# Reshaping a nanobody against N-acetylglutamate synthase

The starting design is a 118-residue nanobody that sits on a largely helical surface of its target, N-acetylglutamate synthase from Coriobacteriales. All structures and effects on binding here are computed predictions, not measurements.

Starting design: EVQLQASGGGLVQPGGSLRLSCAASGITGFLPYMSWYRQAPGKQREVVATINIVGRAKYQDSVEGRFTISRDMAKNTVYLQMNSLKPEDTAVYFCNAIGGFHNPREYWGQGTQVTVSS

Target: MDDMTDGITFERVTRTDLDDIVGLAQAAWYSPDGLGDLAAGTLDKAGLDGDEREAAARLLATDEVASYLAESTWGMKALLDGQVVGIILTQGTHASAEASAYWEGVGQQAREAAERLLARAREREERATEPSEPVYLDEARATDEMRAEAGLANQPRVLLLVVGEAARGHGLGRRLLARARDHFSRHGAERYWLVTDTDCDWPFYEHLGLERLAERTGAVADAPERYFVYGGRA

Computed backbone of the complex, before any changes:
Amino acid sequence: MDDMTDGITFERVTRTDLDDIVGLAQAAWYSPDGLGDLAAGTLDKAGLDGDEREAAARLLATDEVASYLAESTWGMKALLDGQVVGIILTQGTHASAEASAYWEGVGQQAREAAERLLARAREREERATEPSEPVYLDEARATDEMRAEAGLANQPRVLLLVVGEAARGHGLGRRLLARARDHFSRHGAERYWLVTDTDCDWPFYEHLGLERLAERTGAVADAPERYFVYGGRA
Amino acid sequence: EVQLQASGGGLVQPGGSLRLSCAASGITGFLPYMSWYRQAPGKQREVVATINIVGRAKYQDSVEGRFTISRDMAKNTVYLQMNSLKPEDTAVYFCNAIGGFHNPREYWGQGTQVTVSS
Repeated sequence: MDDMTDGITFERVTRTDLDDIVGLAQAAWYSPDGLGDLAAGTLDKAGLDGDEREAAARLLATDEVASYLAESTWGMKALLDGQVVGIILTQGTHASAEASAYWEGVGQQAREAAERLLARAREREERATEPSEPVYLDEARATDEMRAEAGLANQPRVLLLVVGEAARGHGLGRRLLARARDHFSRHGAERYWLVTDTDCDWPFYEHLGLERLAERTGAVADAPERYFVYGGRA
Repeated sequence: EVQLQASGGGLVQPGGSLRLSCAASGITGFLPYMSWYRQAPGKQREVVATINIVGRAKYQDSVEGRFTISRDMAKNTVYLQMNSLKPEDTAVYFCNAIGGFHNPREYWGQGTQVTVSS
């Protein structure tokens, strides 16, 4: 399955890819067109002006991307015209302490910068909005329950799969996942898993033949209708 | 490994004050949602106060106006200032955090005892 004729190439993710990955994540999670993302919704209620909002969005995306990279043991990027247009990050075994420490440092710097910006906004705005945090708790508990139900100990997982909108029509999600499968197989895994929900393109995984191992209904307003754990053959 | 360490509990007279703190370590991302819970003997654990990433807080009705939750994002630490304490505030207090915006995980600290009595 080689589609090199469409100008897409694939390379391993390295430390120099941080800014490109953050750009993809920021667009996916914090753009005005990132409908349904509660991190963006929370940020939009922080009383930030437009420049502050964009700076905070990039810092929060940097911190979260760094947290995925700290757990990652293998990643692949898709390139179109020299630009990163998709990424997959996976965890097969334990990340090395050195690699984890590097990314934790990146995240710490982003958190420090975000705190300075958000603290200044809090000083300006005292009664603007109420928090809507039950959704983060709902998702965390649903995910923990599903992971326990599915019995996923010691199986590799997909941590993050993001494809930029401009690269739609190239099958990048399928092609990136296929490469992760090959990676898992070469390292002796028979199965792998991932978590998603109805606010994502969840039917994509079923069309690829992954099995729904567990699900939960969102229990609060603004939660995704359902959360899923999918498993696949490596 | 993420660990939450709560401290600042103790014995205090009615009307007194205590300040609880909870520091998170082993963190690999933001804690978008941090909370204090409490559990009195023979009762279920209940949420007392919650604070989000932008610093907005929500309180249980029985503590609003008396307790103040705050956080320091750079230190991944949450605080609970408890004023005008009453005997019914006697409980073990637990900190709770949600780590990560996407694929969040819930973390619990060990409790710290607060006793309000003459």

Numbering runs sequentially along each chain, without an antibody scheme. In the binder's CDR1 loop, F30 rests on target L60, D63 and R111, while V54 in CDR2 meets target T42 and A46. In CDR3, I98 and P104 lie along target residues 136–140, and H102 hydrogen-bonds to target D37, E64 and Y68.

Each variant makes swaps in the working design, the best binder so far, and replaces it only if predicted to bind better.

## F30->I/R105->E

Does F30->I/R105->E weaken the interaction between binder and target?

Result: Yes, the predicted interaction weakens greatly. I30 keeps a backbone hydrogen bond to target D63 but loses the ring's packing. E105 turns a repulsion from target R147 into a salt bridge, yet binder Y33, A74 and I98 each lose a contact. The losses may outweigh the new charge pair, though neither swap is tested alone.

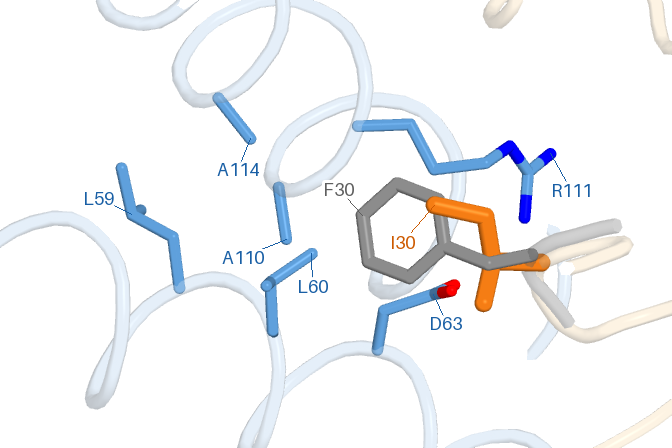
F30->I, with the old side chain gray, the new one orange, and target residues including L60, D63 and R111 blue. Each close-up shows one of several predicted models, with close polar atoms joined by dashes; the text follows the consensus of the predictions, so the two can differ.

## Y33->I

Relative to the working design, would Y33->I be expected to raise or lower binding?

Result: Lower it, most likely. I33 keeps the contact with target E133 and adds target Y136, but binder A74 loses its backbone hydrogen bond to target Q108. Removing the broad ring may subtly change how the binder sits.

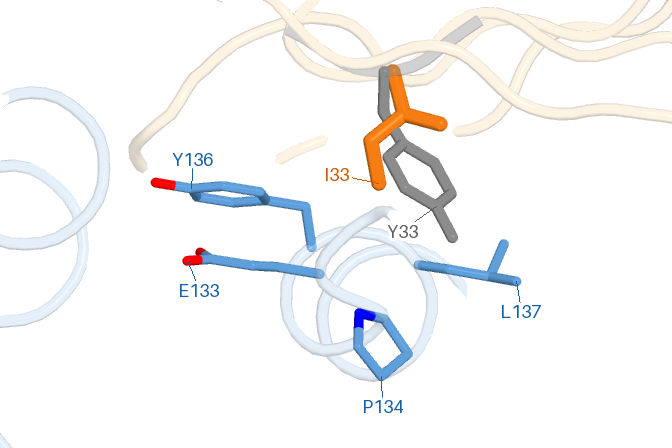
Y33->I beside target E133 and Y136.

## P104->M

Does P104->M make this binder stickier to the target?

Result: No, it is predicted to be far less sticky. P104 rests against target E139 and A140, whereas the variant cannot be placed reliably. Proline restricts the backbone and may hold CDR3 in a shape that fits this helix.

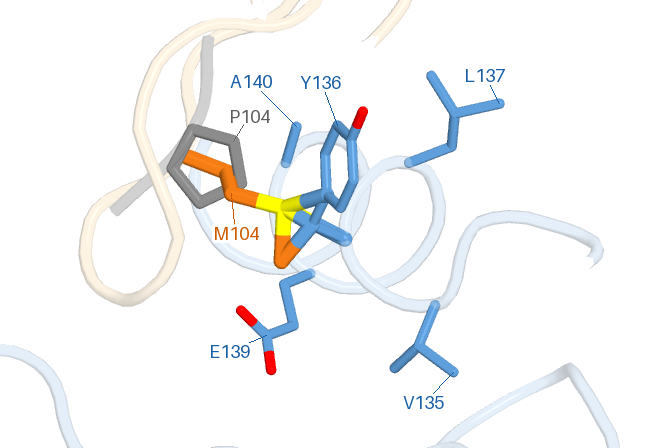
P104->M near target Y136, E139 and A140.

## I53->V/P104->T

Does I53->V/P104->T weaken the interaction?

Result: Yes, the modelled interaction is much weaker. V53, like I53, only grazes the target, and T104 retains proline's contacts with target E139 and A140. However, binder H102 loses hydrogen bonds to target D37 and Y68, and binder Y33 leaves target E133. This fits a loop-shaping role for proline, although V53 may contribute.

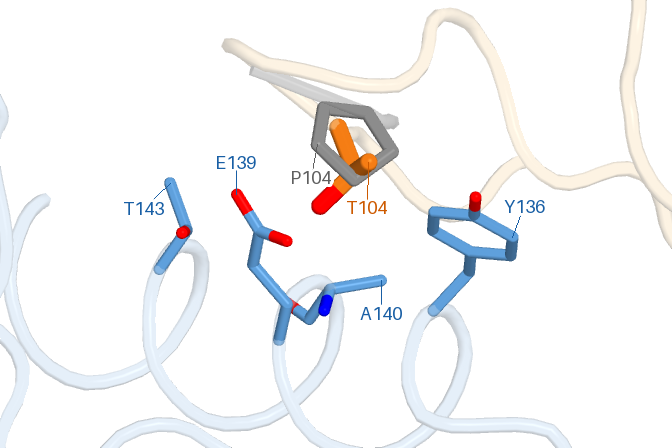
P104->T beside target E139 and A140.

## F30->L

Would F30->L be expected to raise or lower binding?

Result: Raise it, most likely. L30 keeps the backbone bond to target D63 and the packing against target R111, giving up packing on L60 and D63. Binder V54 gains target L118, and binder R105 moves away from the like-charged target R157. A smaller side chain may let the binder settle better. This variant becomes the working design.

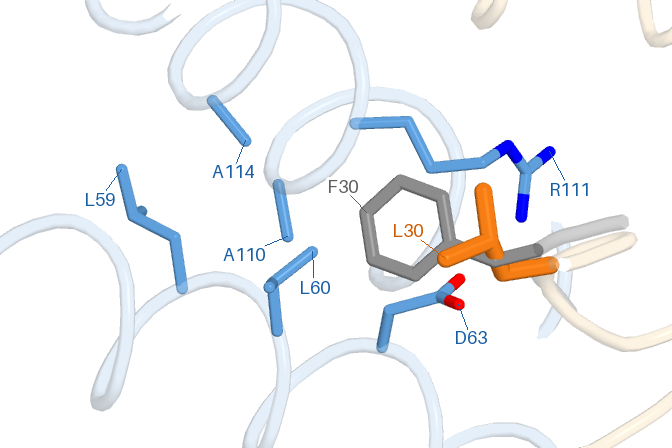
F30->L among target L60, D63 and R111.

## L31->I/R105->T

Does L31->I/R105->T make the binder stickier?

Result: No, it is predicted to be much less sticky. Position 31 has no lasting target contact either way. In the working design, R105 forms a salt bridge with target D144 despite nearby target R147, whereas T105 merely brushes target A140. Binder H102 also loses its bond to target D37. These losses plausibly outweigh new contacts from binder L30 and N103.

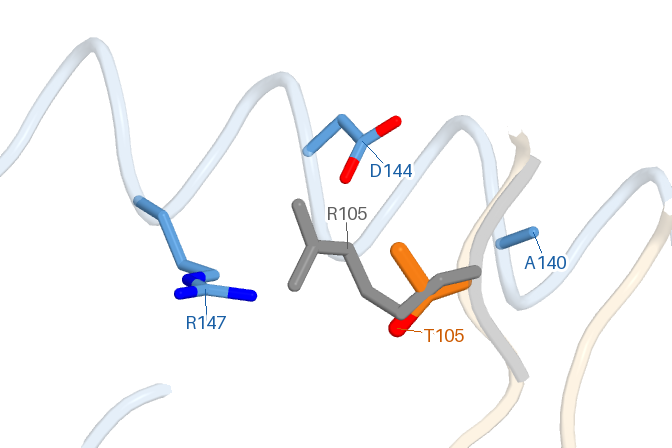
R105->T near target A140, D144 and R147.

## L30->Y

Does L30->Y weaken the interaction?

Result: Yes, it weakens the predicted interaction. Y30 retains leucine's contacts and adds packing against target D63, but binder H102 loses its bond to target D37. Since leucine also outperforms phenylalanine, an aromatic ring may be too bulky here.

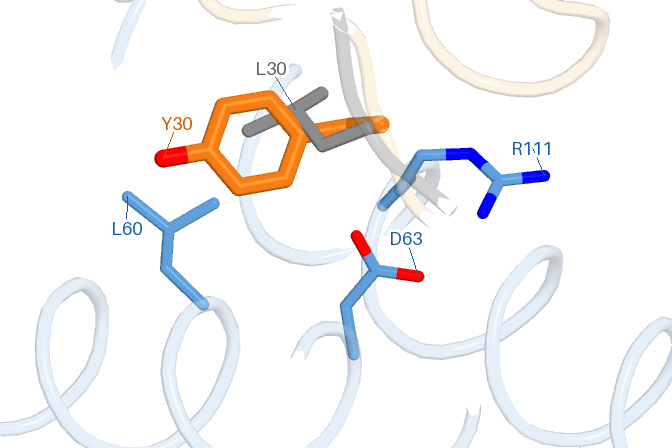
L30->Y beside target L60, D63 and R111.

## I98->A

Would I98->A be expected to raise or lower binding?

Result: Lower it sharply, most likely. I98 nestles against target Y136 and L137, and with alanine no dependable binding arrangement emerges. A lone methyl group is probably too short to cover this hydrophobic patch.

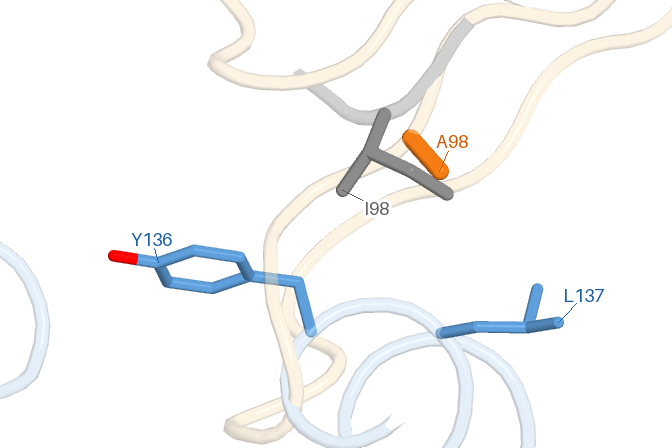
I98->A overlaid on the earlier design's pose, with target Y136 and L137.

## H102->D

Does H102->D make the binder stickier?

Result: No, far less sticky in the prediction. H102 touches target W29 and hydrogen-bonds to target D37, E64 and Y68, while the variant's placement is uncertain. Aspartate removes the ring and puts a negative charge near two acids, which probably repel it.

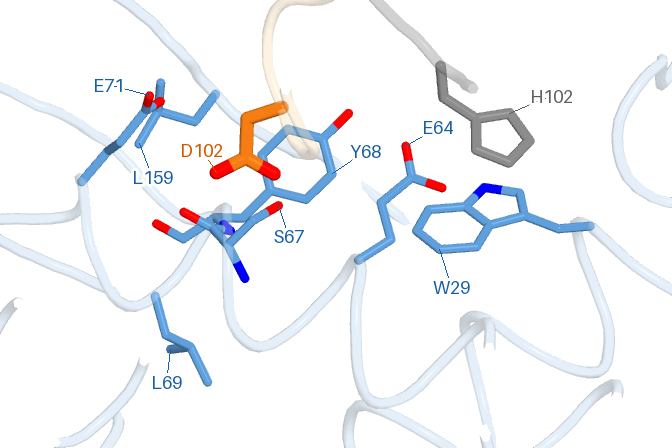
H102->D overlaid on the earlier design's pose, with target W29, E64 and Y68.

## G29->E

Does G29->E weaken the interaction?

Result: Yes, the computed interaction weakens greatly. G29 skims target D63, S67 and R111, and E29 gains a backbone hydrogen bond to R111. Binder L30 and I53 gain packing, but binder A74 leaves target E112, and binder R105 switches its salt bridge from target D144 to E71. The contacts do not readily explain so large a drop.

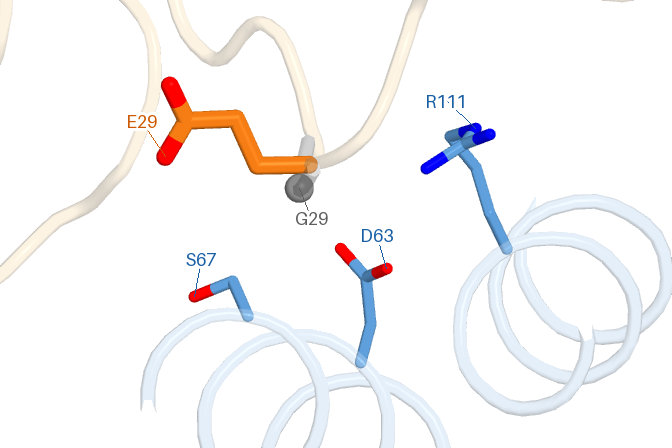
G29->E beside target D63, S67 and R111.

## V54->I/G55->D

Would V54->I/G55->D be expected to raise or lower binding?

Result: Raise it, most likely. I54 keeps target A46 and trades target L118 for K45. Where G55 hardly reaches target R122, D55 packs against it and forms a salt bridge. That charge pair is a plausible source of the gain, but the swaps cannot be credited separately. Both join L30 in the working design.

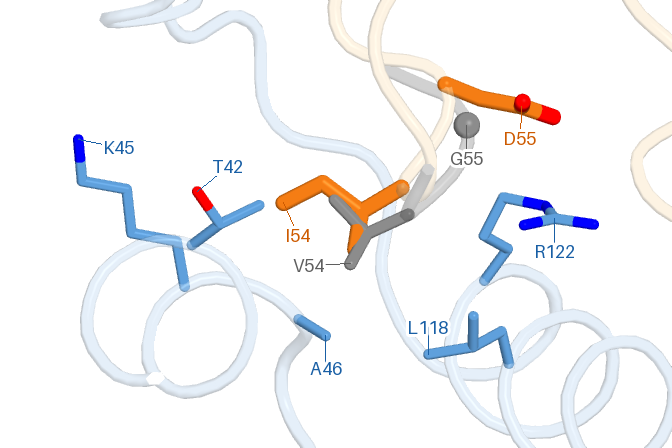
V54->I/G55->D among target K45, A46, L118 and R122.

## Y33->I/N52->V

Does Y33->I/N52->V make the binder stickier?

Result: No, it is modelled as much less sticky. I33 still meets target E133 and Y136, but V52 loses asparagine's light contact with target T42 and P131. The binder shifts, parting its I54 and R56 from target K45 and its K58 from target P131. The original pair may help position CDR2.

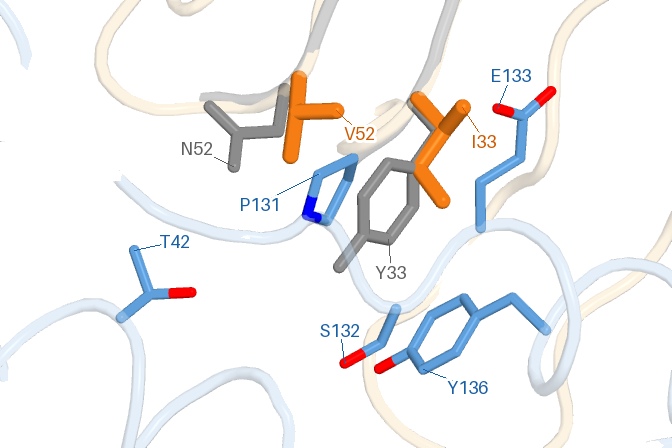
Y33->I/N52->V near target T42, P131, E133 and Y136.

## I54->N/H102->K

Does I54->N/H102->K weaken the interaction?

Result: Yes, the prediction is a far weaker interaction. No reliable pose emerges, so the new contacts are unknown. Polar asparagine may pack poorly against target K45 and A46. Lysine complements target D37 and E64 in charge but may miss histidine's hydrogen-bond geometry. Either swap could be responsible.

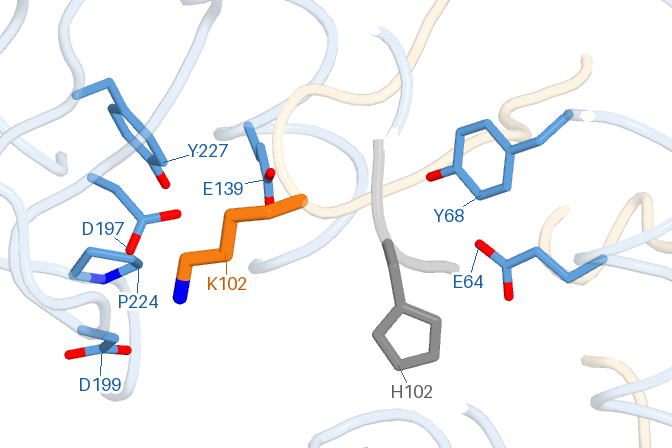
H102->K overlaid on the earlier design's pose, with target E64, Y68 and E139.

## I54->M/R105->H

Would I54->M/R105->H be expected to raise or lower binding?

Result: Lower it, most likely. M54 keeps target A46 and exchanges K45 for L118 and R122. H105 escapes the repulsion from target R147 and hydrogen-bonds to target D144, while binder I53 gains a backbone bond to target R122. These changes look favorable and leave the decline unexplained.

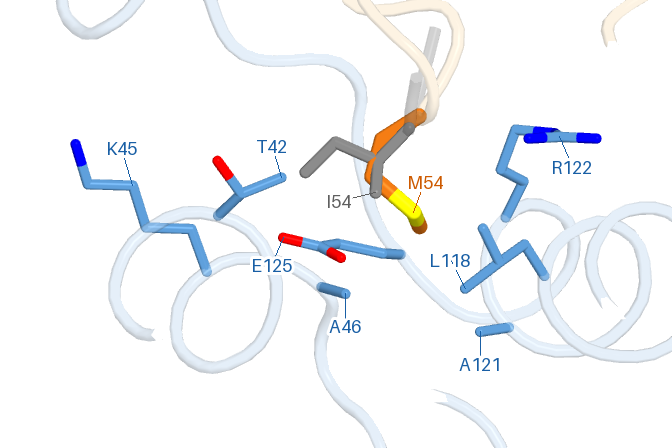
I54->M among target K45, A46, L118 and R122.

## R56->Y/G100->R

Does R56->Y/G100->R make the binder stickier?

Result: Yes, it is predicted to be stickier. Y56 gives up arginine's hydrogen bond to the backbone of target K45 and lies against target A128 and E130. G100 only grazes target E64, whereas R100 packs against target E64 and Y68, hydrogen-bonds to S67 and forms a salt bridge with E71.

Elsewhere, binder K58 leaves target P131 to pair with E130, and binder M73 gains a backbone bond as A74 loses one. Together the swaps seem to suit these acidic patches, even though binder D72 approaches the like-charged target E115. Both enter the working design.

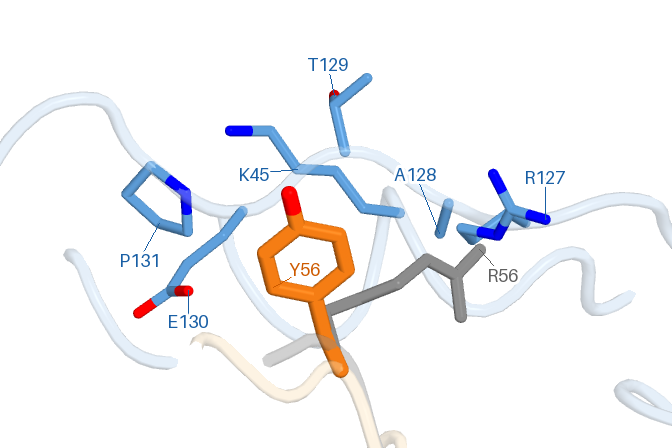
R56->Y near target K45, A128 and E130.

## The final design

The best design carries F30->L/V54->I/G55->D/R56->Y/G100->R. It is predicted to bind far better than the start, with a confidently modelled interface.

Final design: EVQLQASGGGLVQPGGSLRLSCAASGITGLLPYMSWYRQAPGKQREVVATINIIDYAKYQDSVEGRFTISRDMAKNTVYLQMNSLKPEDTAVYFCNAIGRFHNPREYWGQGTQVTVSS

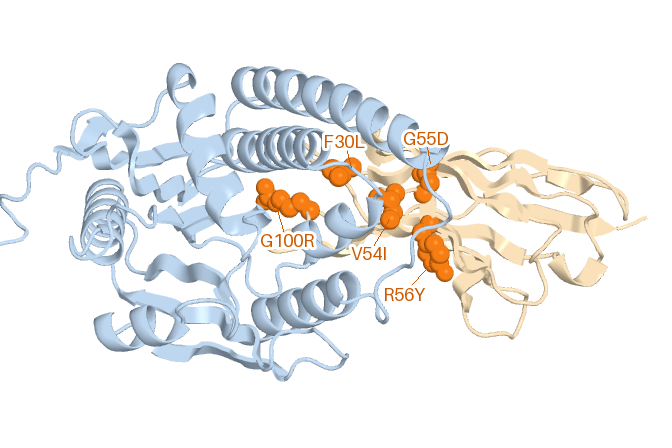
The final complex, with the target pale blue, the binder pale orange, and side chains that differ from the start as orange spheres.

## What this target wants from a binder

In CDR3, the predictions favor a substantial hydrophobic side chain at 98 against target Y136 and L137, histidine at 102 between target D37 and E64, and proline at 104. In CDR1, they favor glycine at 29, leucine over phenylalanine or tyrosine at 30, and tyrosine over isoleucine at 33.

They also favor two pairs that combine packing with complementary charge: binder I54 with an acidic D55 facing target R122, and binder Y56 with a basic R100 reaching target E71.

The predictions argue against shrinking position 98, putting an acid at 102 or replacing the proline at 104. Replacing binder R105 to relieve its repulsion also calls for caution: every such variant lowers predicted binding, although each carries a second swap.